# Designing a minibinder against a Bradyrhizobium arachidis aspartyl protease

Target, an aspartyl protease from Bradyrhizobium arachidis (possibly one domain of it): MDSCIEIGVSFQPPTQVQGGAAGITKVKALIDTGSQWNLIDEDLIKAHNPPVLERLMNHGVARSAIMTNHRVWFMLYSGVGNMLHETGAGGINLSGRMSPWRVILGRKFLQGARFTYDSTAGIGELEILVSPQGFV

Starting minibinder: MERYVRMLEHYAYQLSFMTDGNPEAARLVRALRRALRAYRRTGDARRFLREARRLRREVRRFYDNLRLVVPVRQ

Predicted starting complex, target first:
């Protein structure tokens, strides 16, 4: 069971334009409590060639591997407005797996959110726990 | 004083993505930008600080009343 949302992705601060934002690529993002970090497909990284912030240890099923961490801007879309979230994401190969998502939102992201899923209704919600100080 | 300028600029930037669907966000962006322009024009630091503190409270109230929910698909 895959819990996905549509988000916008940018590797630099997006520019507000009428009806949205310029410089944003819309993708599917998987909500994944099993991932410590936010992860982003390597093909998006290659297309934008963003600077590397640091290297992180990604703890996989069979072994841990080092990945590059990049500054990213995620646009979250809601019925009451869009919210820009600046964070980090590590590059992994998602398109080679034929996955429909290009971003994985991990526990780093979920610390600022409340994810609820009602299996009897098949309905999920991601409530963003926002503060005026929490968005850079 | 530079900290408050950056704070108001940050709020105006963030809220600017909400203005099409949220009249209160649009109002706040206009008020934030007006306060910044007035400060840049006049250099009146005491008036700007008073306005910036008031606007910070208004922005905080806006977020406190905001329930930002993204529906999750399977």
């Amino acid at each position: 069971m895959d819990s996905c949302i549509e988000i916008g992705v940018s590797f630099q601060p997006p520019t507000q334009v009428q009806g949205g934002a310029a410089g944003i690529t819309k993708v599917k993002a998987l909500i994944d409590t099993g991932s410590q970090w936010n992860l982003i497909d390597e093909d998006l990284i290659k297309a934008h060639n963003p600077p590397v912030l640091e290297r992180l240890m990604n703890h996989g099923v069979a072994r841990s591997a080092i990945m590059t961490n990049h500054r990213v801007w995620f646009m979250l879309y809601s019925g009451v407005g869009n919210m820009l979230h600046e964070t980090g994401a590590g590059g992994i190969n998602l398109s080679g797996r034929m996955s429909p998502w290009r971003v994985i939102l991990g526990r780093k992201f979920l610390q600022g959110a409340r994810f609820t899923y009602d299996s009897t209704a098949g309905i999920g919600e991601l409530e963003i726990l926002v503060s005026p100080q929490g968005f850079v | 004083m530079e900290r408050y300028v950056r704070m108001l600029e940050h709020y105006a930037y963030q809220l600017s993505f909400m203005t099409d669907g949220n009249p209160e966000a649009a109002r706040l962006v206009r008020a934030l930008r007006r306060a910044l322009r007035a400060y840049r024009r006049t250099g009146d630091a005491r008036r700007f600080l008073r306005e910036a503190r008031r606007l910070r409270r208004e922005v905080r109230r806006f977020y406190d009343n905001l329930r930002l929910v993204v529906p999750v698909r399977q």

All structures and binding changes described here were predicted computationally, not observed in experiments.

## Round 1: F17L

Our model suggested that F17L hindered recognition of the target. In the binder's first helix, Phe17 had rested against target Gln16, Ala21 and Met75. Leucine kept Met75 and touched Leu84 but lost the other two, so this surface probably suited a broad ring better.

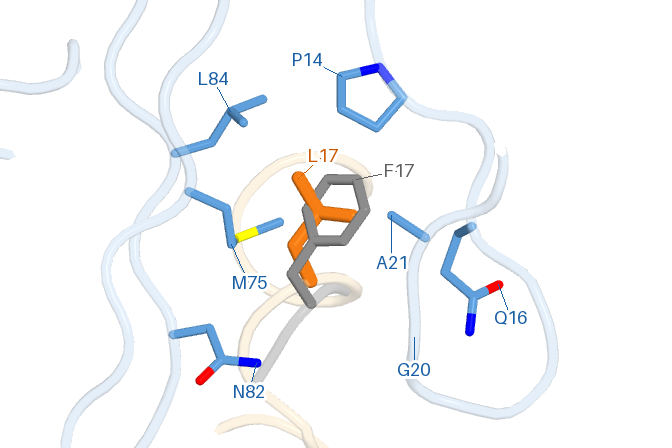
F17L near target Gln16, Ala21 and Met75, with the old side chain gray, the new one orange and target residues blue. Only one of the repeated predictions is pictured each time, with dashes for its possible hydrogen bonds; the discussion ignores those that don't recur across predictions.

## Round 2: Q14F/S16A/Y63N/V72S

Next to the parent sequence, Q14F/S16A/Y63N/V72S was predicted to bind far worse. No reliable complex emerged, and the mutations could not be judged separately. One suspect was the polar serine replacing Val72, which had nestled from the binder's strand against target Ile5, Ile31 and Phe115.

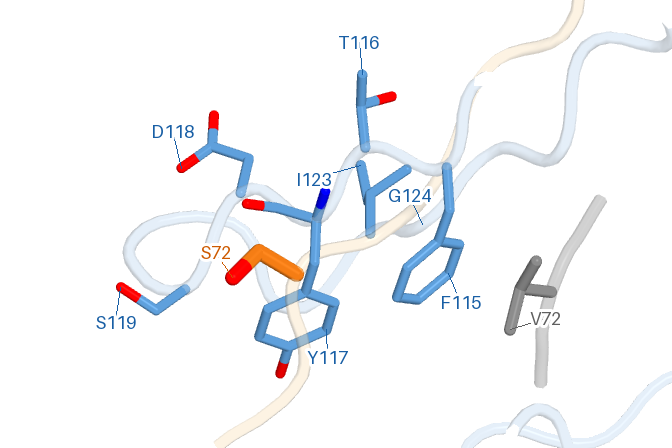
V72S, overlaid on the parent's pose, near target Phe115, Tyr117 and Gly124.

## Round 3: Y13I

For Y13I, the computed binding verdict was unfavorable. The binder's first-helix Tyr13 had hydrogen-bonded to the backbone of target Pro14 and leaned on Leu84. Isoleucine, shorter and without a hydroxyl, made no lasting contact.

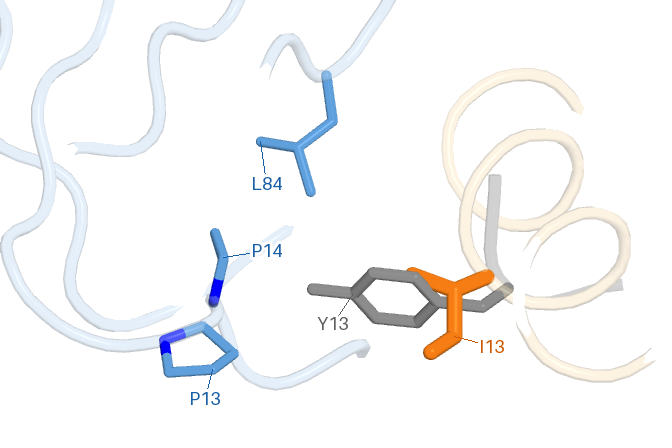
Y13I beside target Pro14 and Leu84.

## Round 4: F17Y

Modelling indicated that F17Y weakened binding. Tyrosine kept the ring's contacts and added a hydrogen bond to the target's Pro14 backbone, but binder Gln14, Ser16 and Leu66 lost interactions. Accommodating the hydroxyl may have disturbed the fit.

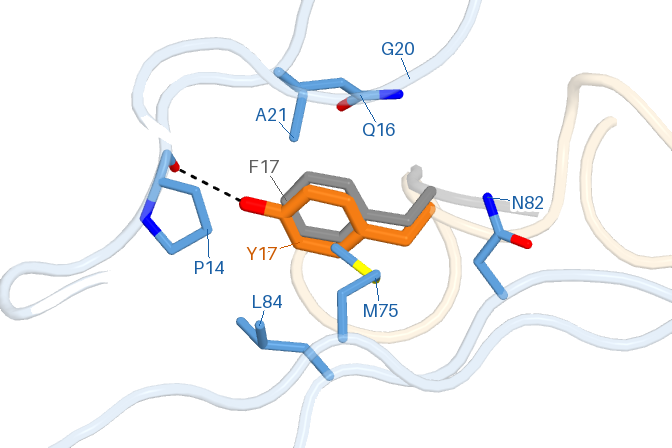
F17Y among target Pro14, Gln16, Ala21 and Met75.

## Round 5: Y13P/N22A/L66Q/V70L

The Y13P/N22A/L66Q/V70L variant was expected to bind much worse than the parent sequence, and it found no dependable pose. Proline tends to disrupt helices, and alanine could not reproduce binder Asn22's side-chain bonding at target Val80. Either might have mattered, as might the loop and strand mutations.

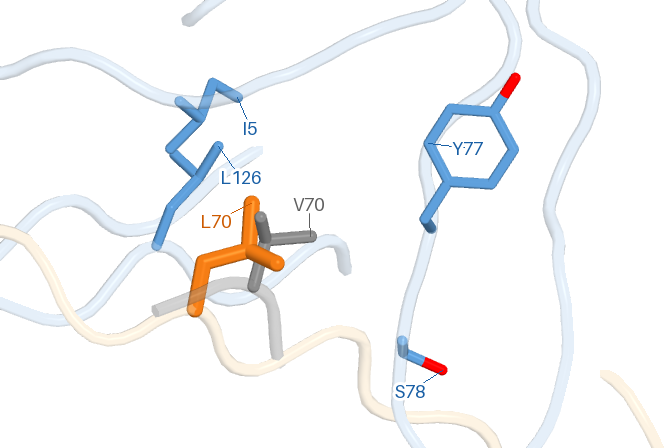
V70L near target Ile5 and Leu126.

## Round 6: R67K

The predicted verdict on R67K was neutral. Arg67, in the loop before the binder's strand, had formed salt bridges with target Glu125 and Glu127, whereas lysine merely lay against Glu127. Those bridges apparently added little, and the parent sequence was kept.

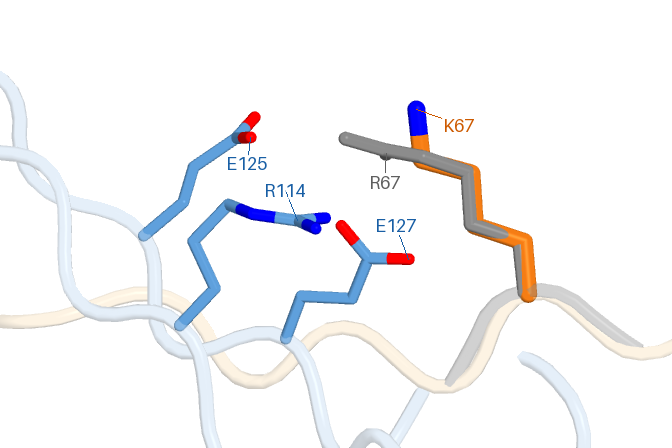
R67K beside target Glu125 and Glu127.

## Round 7: Q14Y

Our model suggested that Q14Y enhanced recognition of the target. The binder's Gln14 had hydrogen-bonded to the backbone of target Leu84. Tyrosine instead laid its ring on Leu84 and hydrogen-bonded to Trp73 and Glu86, plausibly suiting a greasy patch with polar groups at its edge. This variant became the parent sequence.

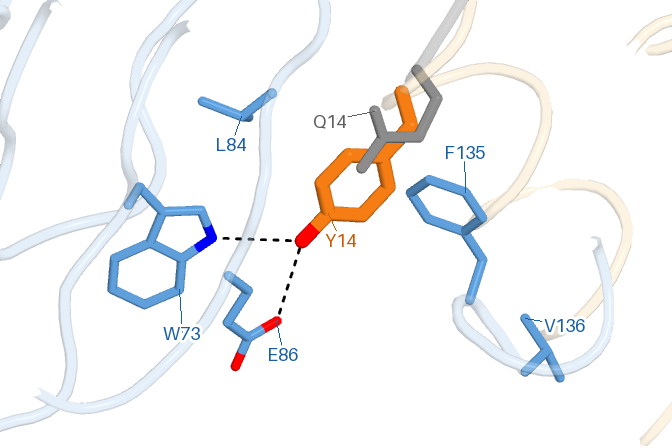
Q14Y among target Trp73, Leu84 and Glu86.

## Round 8: L68Y

Compared with the parent sequence, L68Y bound better in the prediction. Leu68, on the binder's strand, had touched target Ser78, Met83 and Ile128. Tyrosine retained these, extended to Leu76, Val80 and Gly81, and hydrogen-bonded to the backbone at Leu76, Ser78, Gly81 and Met83. It seemed both to fill this loop and to satisfy its polar groups, and it was carried forward.

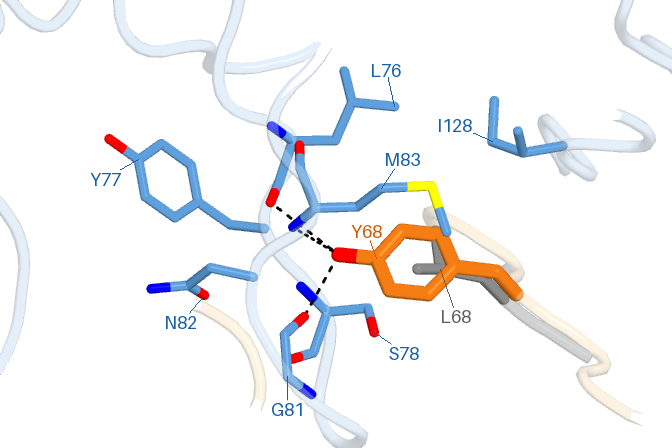
L68Y against target Leu76, Ser78, Gly81 and Met83.

## Round 9: V70E

For V70E, the modelled effect on binding was strongly unfavorable. The binder's strand kept its backbone pairing with target Leu126, but the contact between binder Val70 and target Ile5 disappeared. A carboxylate was probably costly in such nonpolar surroundings.

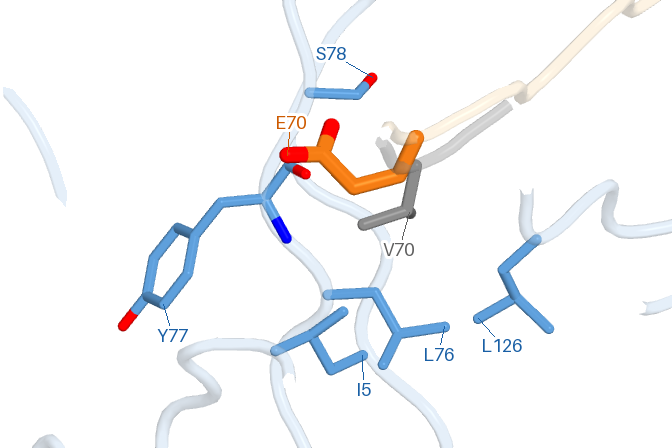
V70E near target Ile5 and Leu126.

## Round 10: Y11F/F17Y/Y68H/Q74N

The calculations suggested that Y11F/F17Y/Y68H/Q74N greatly impaired recognition. Binder His68 kept only part of tyrosine's hydrogen bonding to the target loop, and F17Y had already fared poorly alone. Binder Phe11 still touched target Phe135, while Asn74 gained a hydrogen bond to target Tyr117. The loss could not be assigned to any one mutation.

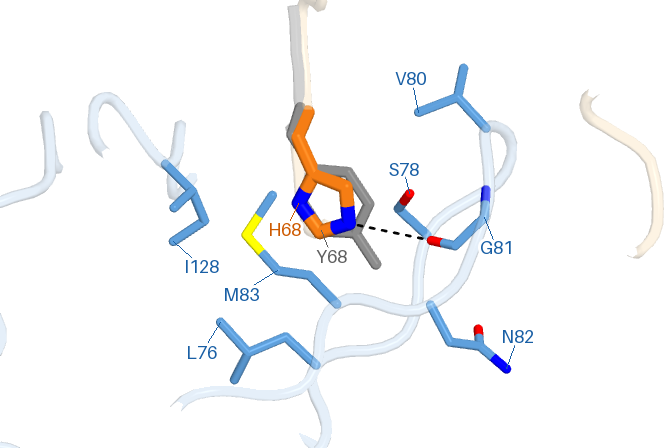
Y68H beside target Leu76, Ser78, Gly81 and Met83.

## Round 11: Y14E/T19V/A38E/R67K

Relative to the parent sequence, Y14E/T19V/A38E/R67K had weaker predicted binding. Binder Glu14 gave up the tyrosine's interactions with target Trp73, Leu84 and Glu86, touching only Gln133. That was the likeliest cause, though untested alone, since binder positions 19 and 38 made no stable contact and R67K had earlier been neutral.

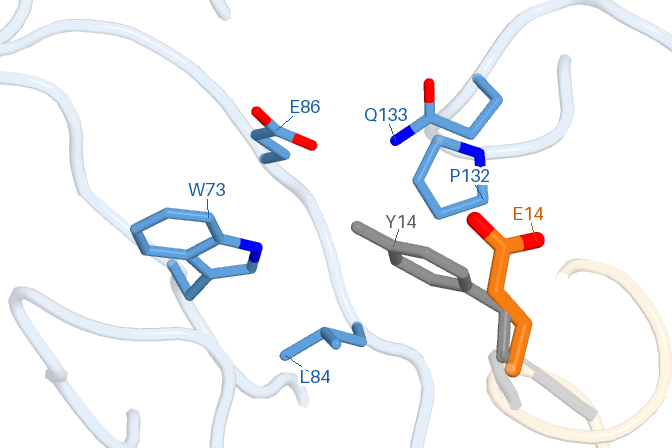
Y14E near target Trp73, Glu86 and Gln133.

## Round 12: V72K

The computed verdict on V72K was unfavorable. Lysine preserved the binder's backbone pairing with target Gly124 and reached the Asp2 backbone, but abandoned the pocket formed by Ile5, Ile31 and Phe115. The new polar contact apparently could not replace valine's hydrophobic fit.

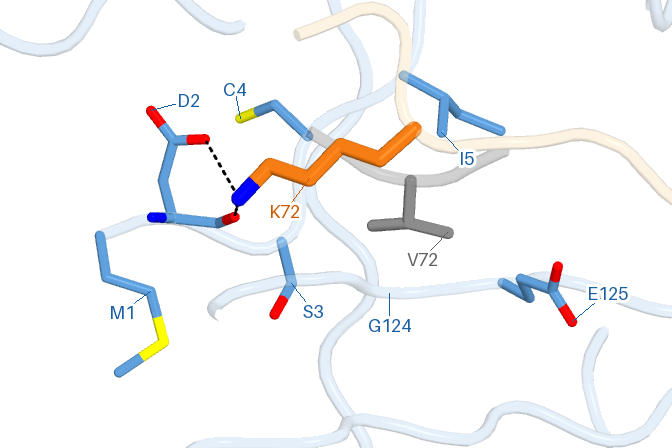
V72K near target Asp2, Ile5 and Gly124.

## Round 13: M7Y/H10F/T19A/R53E

Our model suggested that M7Y/H10F/T19A/R53E improved recognition. Binder Phe10 traded histidine's hydrogen bond to the target's Gln133 backbone for wider packing along Pro132, Gln133 and Gly134. Binder Tyr11 also gained a hydrogen bond to target Ser131, and Met18 paired with the target's Asn82 backbone. The other mutated residues had no persistent contacts, making H10F a plausible but unproven contributor. All four passed into the parent sequence.

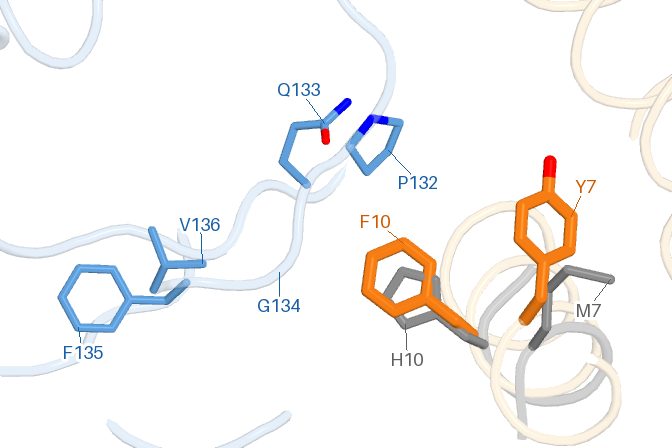
H10F and M7Y near target Pro132, Gln133, Gly134 and Val136.

## Round 14: V70H

Next to the parent sequence, V70H was predicted to bind far worse. Like valine, histidine touched target Ile5 and paired with the Leu126 backbone, so its own contacts did not explain the drop. Together with V70E, the result suggested a site intolerant of larger, polar side chains.

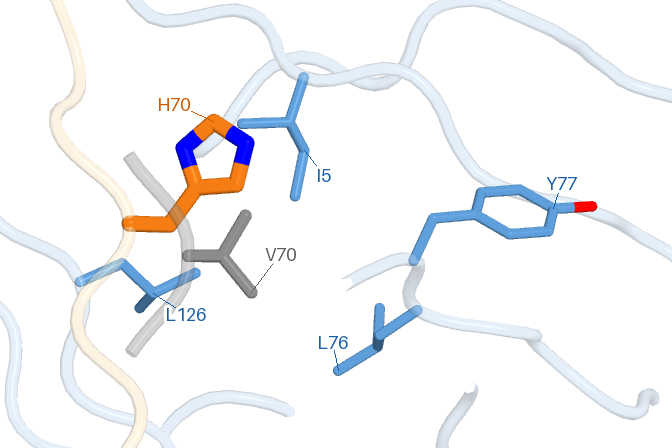
V70H near target Ile5 and Leu126.

## Round 15: Y68L

For the reversion Y68L, the modelled verdict was unfavorable. Leucine kept the backbone pairing with target Ile128 and much of the packing, but lost the hydrogen bonds into the loop from Leu76 to Met83. This supported the importance of the binder's tyrosine there.

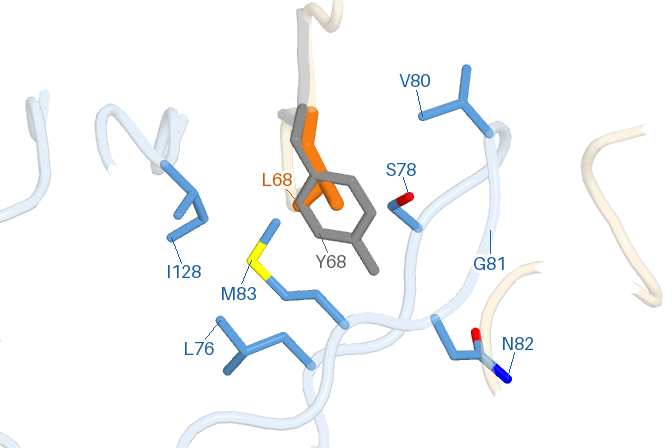
Y68L beside target Ser78, Met83 and Ile128.

## Round 16: Y14R/N22D/V72A/Q74K

Modelling suggested that Y14R/N22D/V72A/Q74K severely hindered recognition. Binder Arg14 lost target Trp73 and Glu86, bonding instead to the Leu84 backbone, and Ala72 no longer filled the hydrophobic pocket. Binder Asp22 and Lys74 only grazed the target, losing hydrogen bonds to Val80 and Tyr117, respectively. The damage may have been cumulative.

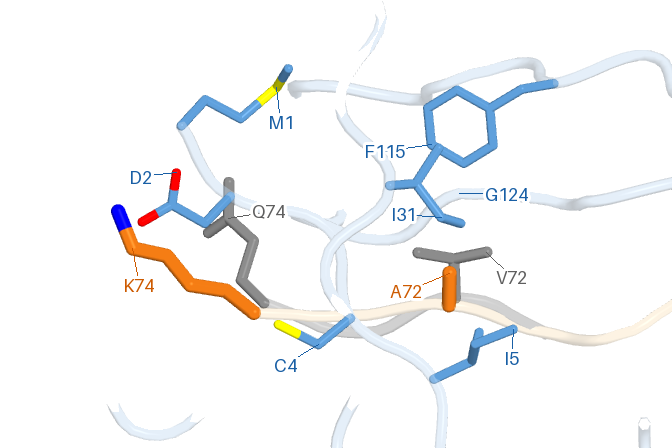
V72A and Q74K near target Met1, Ile5, Ile31 and Phe115.

## The overall best design

The best design came from round 13 and carried M7Y/H10F/Q14Y/T19A/R53E/L68Y. It was predicted to bind far better than the start, with a confidently modelled interface.

Final sequence: MERYVRYLEFYAYYLSFMADGNPEAARLVRALRRALRAYRRTGDARRFLREAERLRREVRRFYDNLRYVVPVRQ

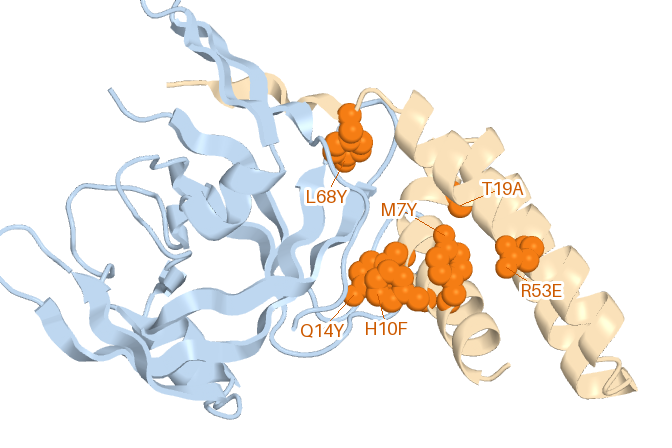
The final complex, with the target pale blue, the binder pale orange and side chains that differ from the start as orange spheres.

## What this target wants from a binder

The predictions favored a binder strand paired with the target's backbone at Ile128, Leu126, Gly124 and Cys4. On that strand, they preferred tyrosine at 68, to fill and hydrogen-bond the target loop, and compact, hydrophobic valines at 70 and 72, against target Ile5 and its neighboring pocket.

On the binder's first helix, they favored aromatics: Tyr13 for the target's Pro14 backbone, Tyr14 for target Trp73, Leu84 and Glu86, and Phe17 for target Ala21 and Met75. Binder Phe10 may also have helped, while position 67 accepted arginine or lysine.

They argued against charged or bulky polar residues at binder positions 70 and 72, aliphatic replacements at 13, 17 and 68, and a hydroxyl on the ring at 17. New hydrogen bonds appeared useful only when the surrounding fit was largely preserved.